# Substitutions in a minibinder against a C-deglycosylation enzyme beta subunit

The target was the beta subunit of a C-deglycosylation enzyme from Burkholderiales.

Target sequence: MARFFKNAFSDYLITPEDSLVTPEGLVLDLRLPWYRSLPLSVVMPTQLLVDGQPLSLEGATVEYEGRRYTLEELPEQTGTSWFIQDSVLLHVPTPQPLSAGPHHVVVTLNLYPPYIPMLTHVTRGDAQIQAA

Starting binder sequence: SKYLSLEELIELGFREMMEIIEEVEEELEDENEEEREEIIEEIIEKLKKDFEQMIKEYLERRRN

Structure prediction before any mutation:
């Protein structure tokens, strides 16, 4: 049975002041919630809640170092390392623009460290993001 | 933006390593004791090397 603890890095997953709400969707600034770099191929966003409601990750993309990847493309990115404290932008389309004001977001990000193959490490972070 | 200092990364890294060991122990609770101990020792050694590598990476990237 997998237990979900608040991880040591959970408070650092989302950077709200560098995240945006646009008419097309959310752009969330994420920092790797791990103690060292990992390849993008072992990272997967799995859930997004906005104001307590699931928002589909269909069409979501990850942007890093000037390149943009669909979630389906991430497992192939074995040669791209996400360095600790670098921003990765998660772009998530919204069917309609979010209303002005604060929104509470919760992101779940799974890590699969290659050197601990029996581990699926589930991380979760939350933040308030302001929509103009 | 928020940037963790090396001291903060070291503190958080130790906390995360203890959590990782606990998670692995749960995954292995059905293994025999001798095999379980061998796996845990290997993981601890990998985590120690990871910690040393993290410090090196941090210092190299901060030099610029």
């Amino acid at each position: 049975m997998a237990r979900f603890f608040k991880n040591a890095f959970s408070d650092y997953l989302i950077t709200p002041e560098d995240s945006l709400v646009t008419p097309e969707g959310l752009v969330l600034d994420l920092r790797l919630p791990w103690y060292r770099s990992l390849p993008l191929s072992v990272v997967m966003p799995t859930q997004l809640l906005v104001d307590g409601q699931p928002l589909s990750l269909e069409g979501a993309t990850v942007e890093y170092e000037g390149r943009r990847y669909t979630l389906e493309e991430l497992p192939e990115q074995t040669g791209t390392s996400w360095f600790i404290q670098d921003s990765v932008l998660l772009h998530v389309p919204t069917p309609q623009p979010l209303s002005a004001g604060p929104h509470h977001v919760v992101v779940t990000l799974n890590l699969y460290p290659p050197y601990i193959p029996m581990l699926t490490h589930v991380t979760r972070g939350d933040a308030q993001i302001q929509a103009a | 933006s928020k940037y963790l200092s090396l001291e903060e990364l070291i503190e958080l890294g130790f906390r995360e390593m203890m959590e990782i060991i606990e998670e692995v122990e749960e995954e292995l609770e059905d293994e025999n004791e001798e095999e379980r101990e061998e796996i845990i020792e290997e993981i601890i050694e990998k985590l120690k090397k990871d910690f040393e590598q993290m410090i090196k990476e941090y210092l190299e990237r901060r030099r610029n």

All structures and effects on binding were computed predictions, not measurements.

## 1. Position 13

Alanine in place of binder Gly13 was expected to help, and this mutant replaced the starting design as the baseline. Glycine, in the first helix, had only grazed target Phe9 and Tyr35, whereas alanine packed against Tyr35. The added methyl group may have filled a small gap while stabilizing the helix.

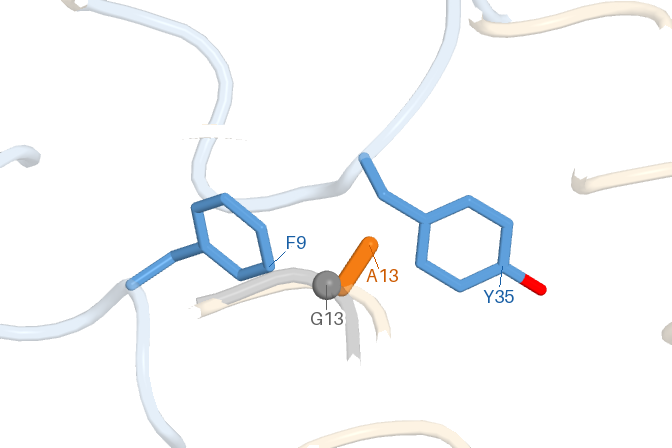
Alanine (orange) in place of binder Gly13 (gray), with target Phe9 and Tyr35 (blue). The close-ups each come from a single predicted structure, whose polar contacts are dashed; the description keeps to bonds found in a majority of the models.

## 2. Positions 9 and 57

Glutamine in place of binder Leu9, with histidine in place of Glu57, was expected to hurt and was dropped. Glutamine kept leucine's contacts with target Phe9 and Ile84 and added a hydrogen bond to Gln85. Histidine, in the second helix, lay against target Phe83 but lost glutamate's salt bridge to Arg36 and hydrogen bonds to Ser37. That loss was a plausible cause, although neither substitution was tested alone.

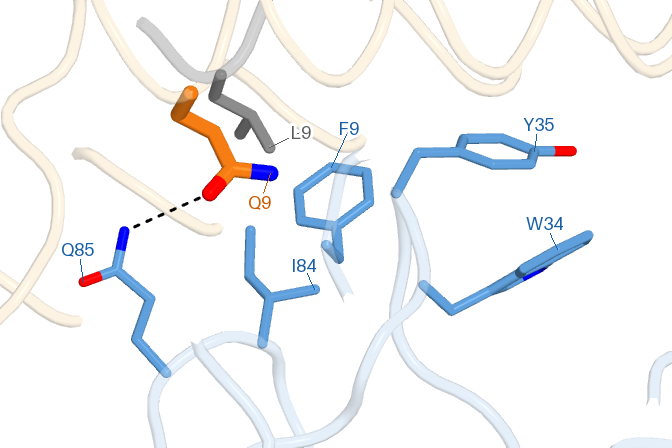
Glutamine in place of binder Leu9, with target Phe9, Ile84 and Gln85.

## 3. Position 4

Proline in place of binder Leu4 was expected to hurt, so leucine stayed. Both packed against target Tyr12 from the N-terminal loop, but the backbone hydrogen bond to target Gln85 disappeared. Proline lacks an amide hydrogen and restricts the backbone, either of which could account for the lost bond.

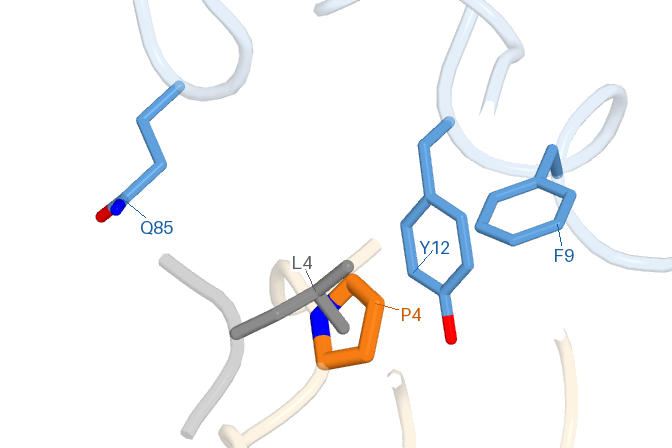
Proline in place of binder Leu4, with target Phe9, Tyr12 and Gln85.

## 4. Positions 24 and 57

Together, methionine in place of binder Val24 and tyrosine in place of Glu57 were expected to hurt greatly and were discarded. Valine had rested on target Met118, and glutamate had bonded to target Arg36 and Ser37. The mutant could not be placed reliably on the target, leaving its contacts and each substitution's role unknown.

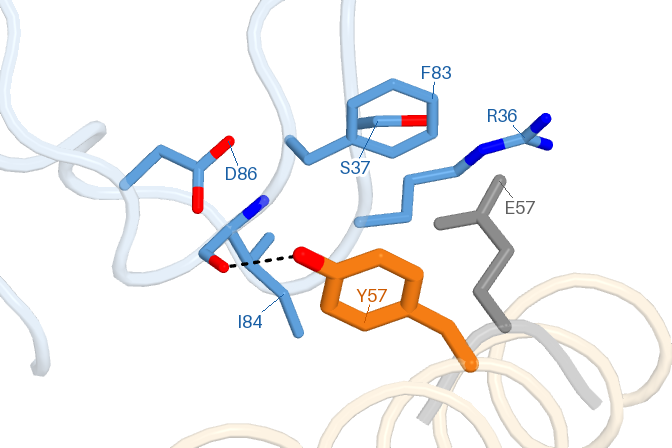
Tyrosine in place of binder Glu57, with target Arg36, Ser37 and Phe83.

## 5. Position 46

Isoleucine in place of binder Lys46 was expected to help and joined Ala13 in the baseline. Both side chains packed against target Tyr115 from the second helix. A compact hydrophobic group may have suited that aromatic ring better than a flexible, charged one.

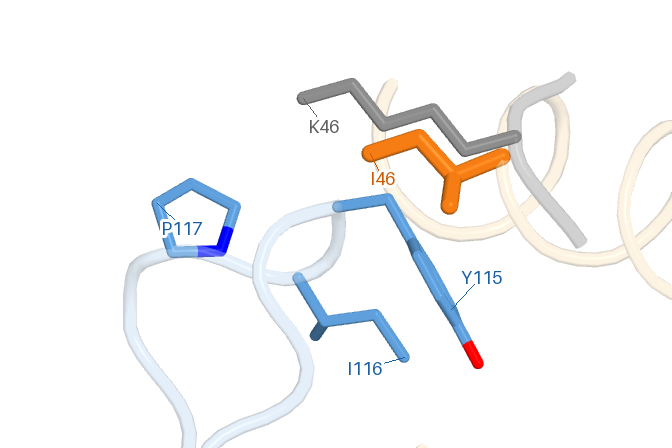
Isoleucine in place of binder Lys46, with target Tyr115, Ile116 and Pro117.

## 6. Positions 12 and 27

Combining tyrosine in place of binder Leu12 with lysine in place of Glu27 was expected to hurt, and the baseline stood. Leucine had contacted target Ala8, Phe9 and Tyr12, but the new ring kept only the first two. Lysine packed on target Met118 and hydrogen-bonded to its backbone, where glutamate had made no lasting contact. A poorer fit at position 12 may have outweighed that gain, though this mutant could not separate the two.

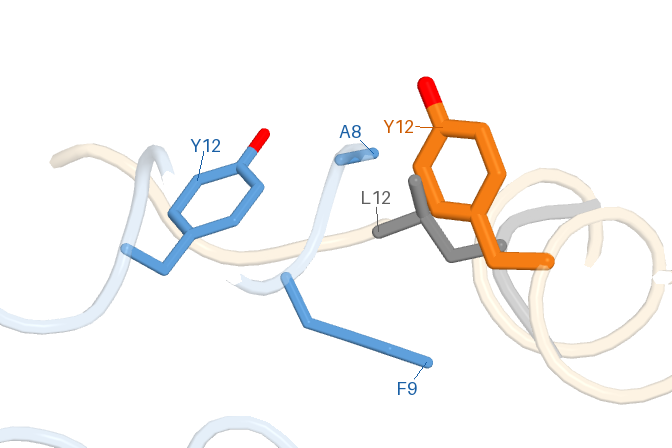
Tyrosine in place of binder Leu12, with target Ala8, Phe9 and Tyr12.

## 7. Position 34

Lysine in place of binder Glu34 was expected to make little difference and was not kept. Neither residue engaged the target consistently from this site in the second helix, which probably explained why reversing the charge was tolerated.

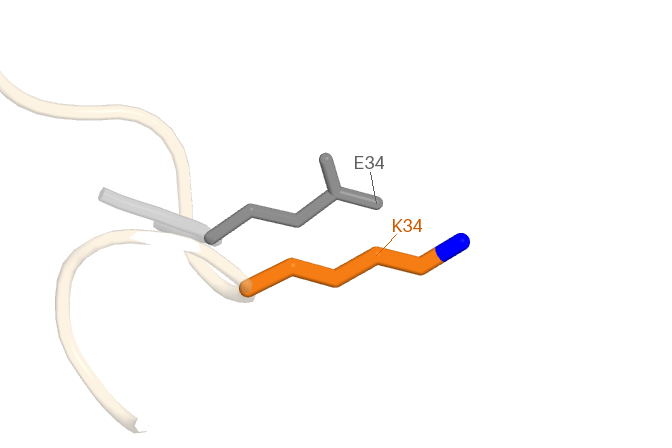
Lysine in place of binder Glu34, with no target residue close enough to be drawn.

## 8. Positions 3 and 4

Lysine in place of binder Tyr3 and phenylalanine in place of Leu4 were jointly expected to hurt, and neither was retained. Lysine preserved the contact with target Gln85. Phenylalanine kept leucine's interactions, including the backbone hydrogen bond, and added packing on target Phe9 and Gln85. However, binder Leu12 lost target Tyr12, and binder Glu16 lost its hydrogen bond to target His121. The larger ring may have disturbed the first helix's fit, but its effect was not isolated.

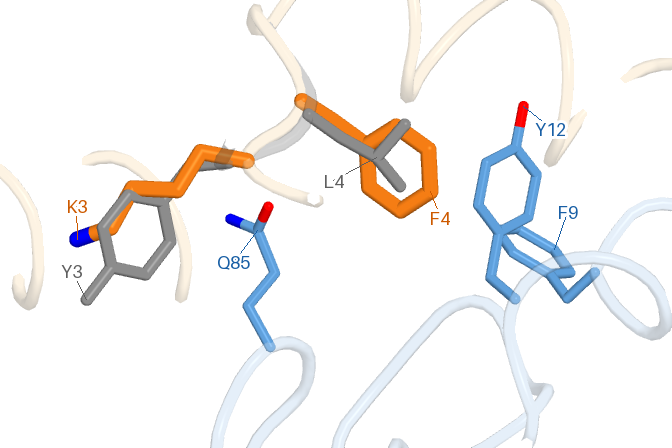
Phenylalanine in place of binder Leu4 and lysine in place of Tyr3, with target Phe9, Tyr12 and Gln85.

## 9. Position 27

With tryptophan in place of binder Glu27, no appreciable change was expected, and the baseline stayed. The indole reached target Met118, whereas glutamate had lacked a stable partner. Extra packing at this end of the first helix apparently added little.

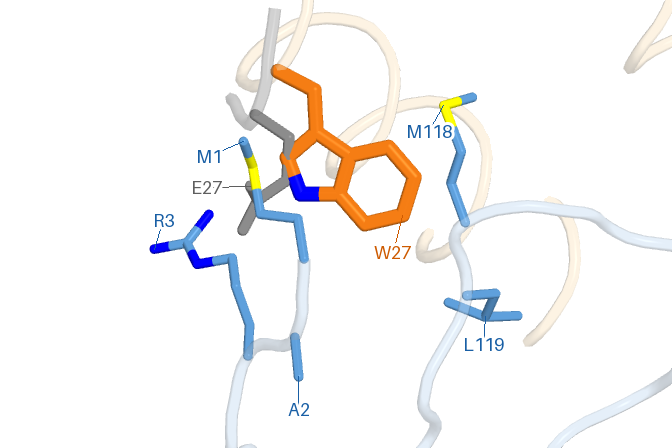
Tryptophan in place of binder Glu27, with target Arg3, Met118 and Leu119.

## 10. Positions 2 and 9

Arginine in place of binder Lys2, paired with glutamate in place of Leu9, was expected to help, and both entered the baseline. Lysine had brushed target Gln85, and arginine brushed Arg31 as well. Glutamate gave up leucine's packing on target Phe9, Tyr35 and Ile84, only skimming Ile84 and Gln85. These local contacts did not explain the gain. Rearrangements farther away, including a hydrogen bond from binder Glu23 to target His121, may have contributed.

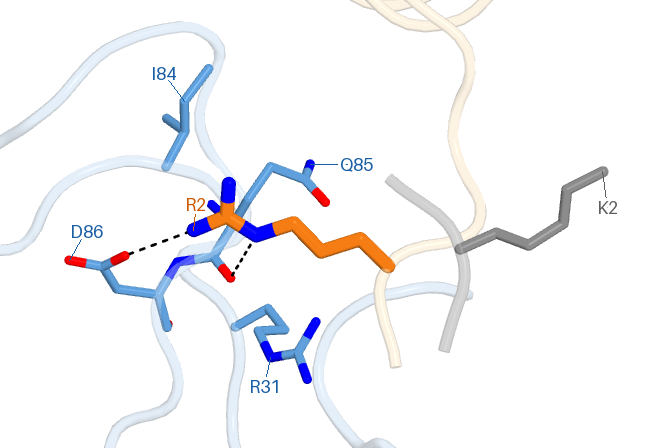
Arginine in place of binder Lys2, with target Arg31 and Gln85.

## 11. Position 12

On its own, tyrosine in place of binder Leu12 was expected to hurt severely, so leucine remained. Packing on target Ala8 and Phe9 persisted, but contact with target Tyr12 was again lost, and the binder shifted. This hydrophobic patch seemed to accommodate leucine better than a longer, rigid ring with a polar tip.

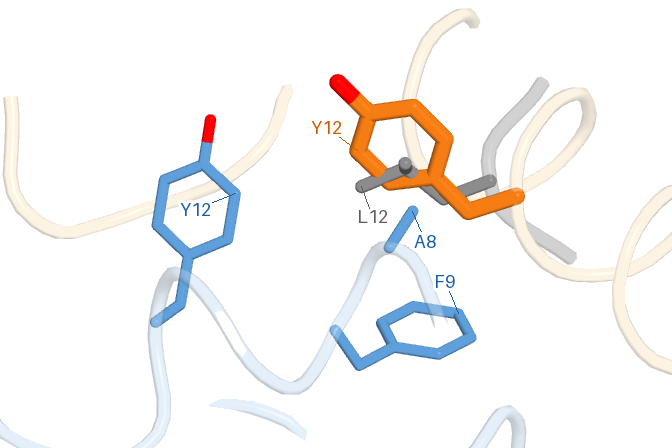
Tyrosine in place of binder Leu12, beside target Ala8, Phe9 and Tyr12.

## 12. Position 43

Glutamate in place of binder Ile43 was expected to hurt greatly and was set aside. Isoleucine had packed on target Ile116 from the second helix. In an altered pose, glutamate formed a hydrogen bond to target Tyr35, a salt bridge to Arg36 and a contact with Tyr115, while binder Leu12 and Glu16 lost partners. The charge may have suited the nonpolar site poorly, favoring a new position at the expense of existing contacts.

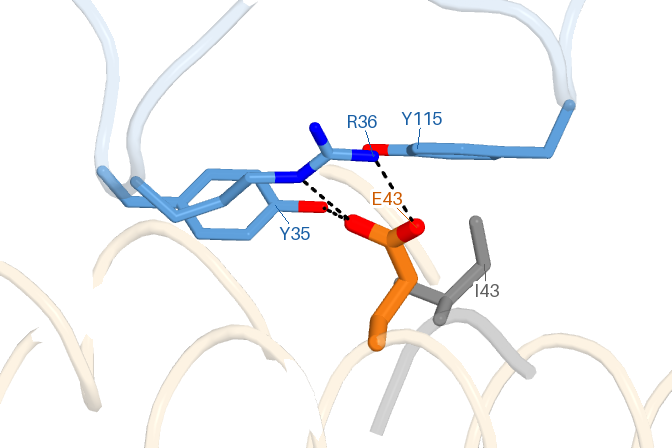
Glutamate in place of binder Ile43, with the old binder laid onto the new pose beside target Tyr35, Arg36 and Tyr115.

## 13. Positions 1 and 23

Introducing tyrosine in place of binder Ser1 and aspartate in place of Glu23 was expected to hurt badly, leaving the baseline unchanged. Serine had hydrogen-bonded to target Asp18; tyrosine made a backbone bond there and packed on Thr15 and Arg31. Aspartate exchanged glutamate's contacts with target Leu119 and His121 for a salt bridge to Arg3, and the binder moved. The shorter acid may have been unable to reach His121, although either substitution could have been responsible.

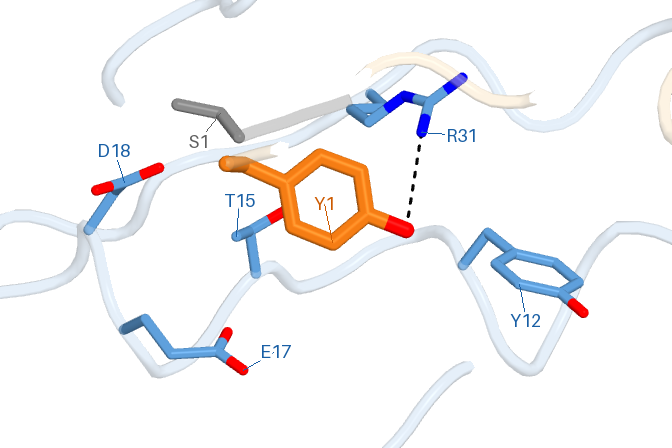
Tyrosine in place of binder Ser1, with target Thr15, Asp18 and Arg31.

## 14. Position 15

Leucine in place of binder Arg15 was expected to hurt severely and was not adopted. Both residues only grazed target Ala8 from the first helix, so direct contacts did not explain the result. Binder Glu19, one turn away, lost its hydrogen bond to the backbone of target Ala8, suggesting that arginine might have helped orient it.

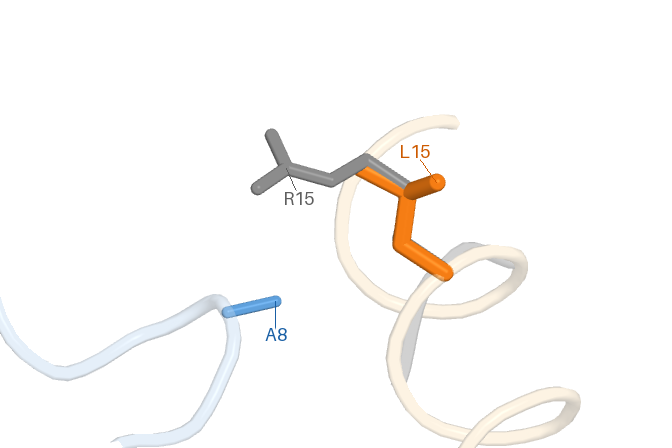
Leucine in place of binder Arg15, with target Ala8.

## 15. Positions 9 and 12

Serine in place of binder Glu9 and asparagine in place of Leu12 were together expected to hurt greatly, and both were dropped. No dependable pose emerged. Glutamate had made only marginal contacts, whereas leucine had packed on target Ala8, Phe9 and Tyr12. A polar amide on that patch seemed the likelier cause, but was not tested separately.

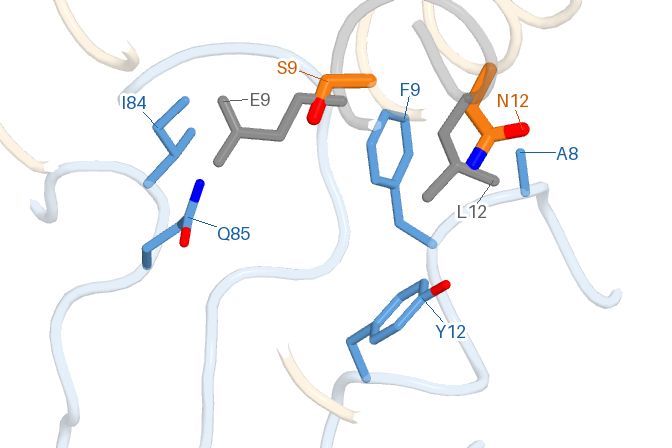
Asparagine in place of binder Leu12 and serine in place of Glu9, with target Ala8, Phe9, Tyr12, Ile84 and Gln85.

## 16. Positions 16 and 43

Asparagine in place of binder Glu16, with valine in place of Ile43, was expected to help, and the mutant became the baseline. Glutamate had packed on target Phe9 and Trp34 and hydrogen-bonded to His121. Asparagine instead packed on target Phe9 and Tyr35 and bonded to the Tyr35 backbone. Valine kept position 43 nonpolar but made only slight contact with target Ile116. The shorter, neutral amide may have fitted better among the aromatic rings, though the gain belonged to the pair.

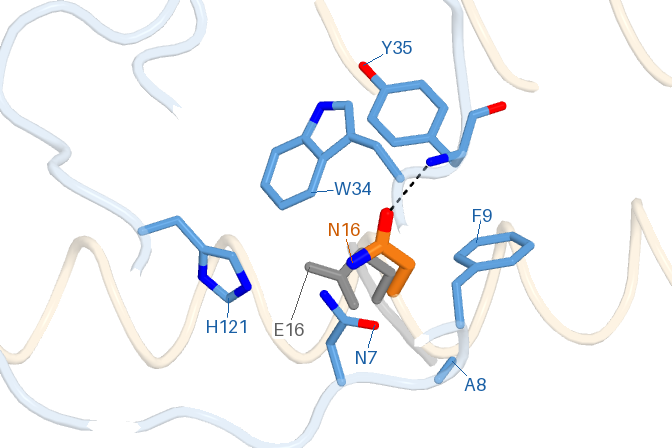
Asparagine in place of binder Glu16, with target Phe9, Trp34, Tyr35 and His121.

## Final design and target preferences

Mutant 16 was the best design overall and was predicted, with a confident interface, to bind far better than the start. It carried the new residues Arg2, Glu9, Ala13, Asn16, Val43 and Ile46.

Final binder sequence: SRYLSLEEEIELAFRNMMEIIEEVEEELEDENEEEREEIIEEVIEILKKDFEQMIKEYLERRRN

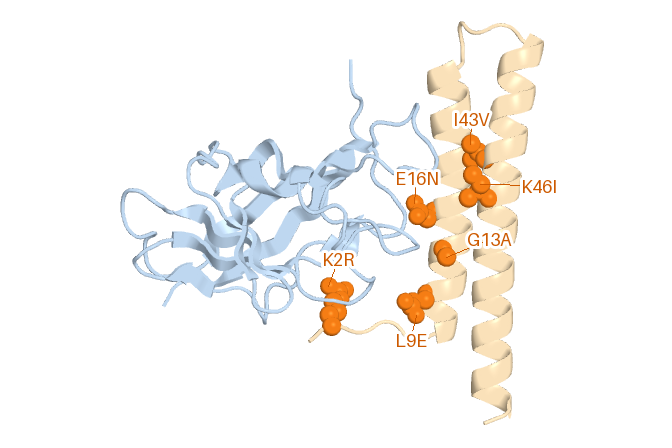
The final complex, with the target pale blue, the binder pale orange and side chains that differ from the start as orange spheres.

The predictions favored moderately sized aliphatic side chains against the target's aromatic surface: binder Leu4 and Leu12 on target Phe9 and Tyr12, and binder Ile46 on target Tyr115. They also favored alanine over glycine at binder position 13 and a nonpolar residue at 43. Target Tyr35 was central, surrounded by binder Asn16, Met17, Ile20, Leu47 and Asp50, although the last four were never varied.

Polar contacts in the favored design joined binder Asn16 and Glu19 to the target backbone, binder Glu23 to target His121, and binder Glu26 and Asp50 to target Arg3 and Arg36, respectively.

Single substitutions in the binder argued against proline at 4, tyrosine at 12, leucine at 15 and glutamate at 43. Paired substitutions, less conclusively, argued against phenylalanine at 4, asparagine at 12, shortening Glu23 and replacing Glu57. Overall, the predictions favored refining the existing fit over adding contacts that moved the binder.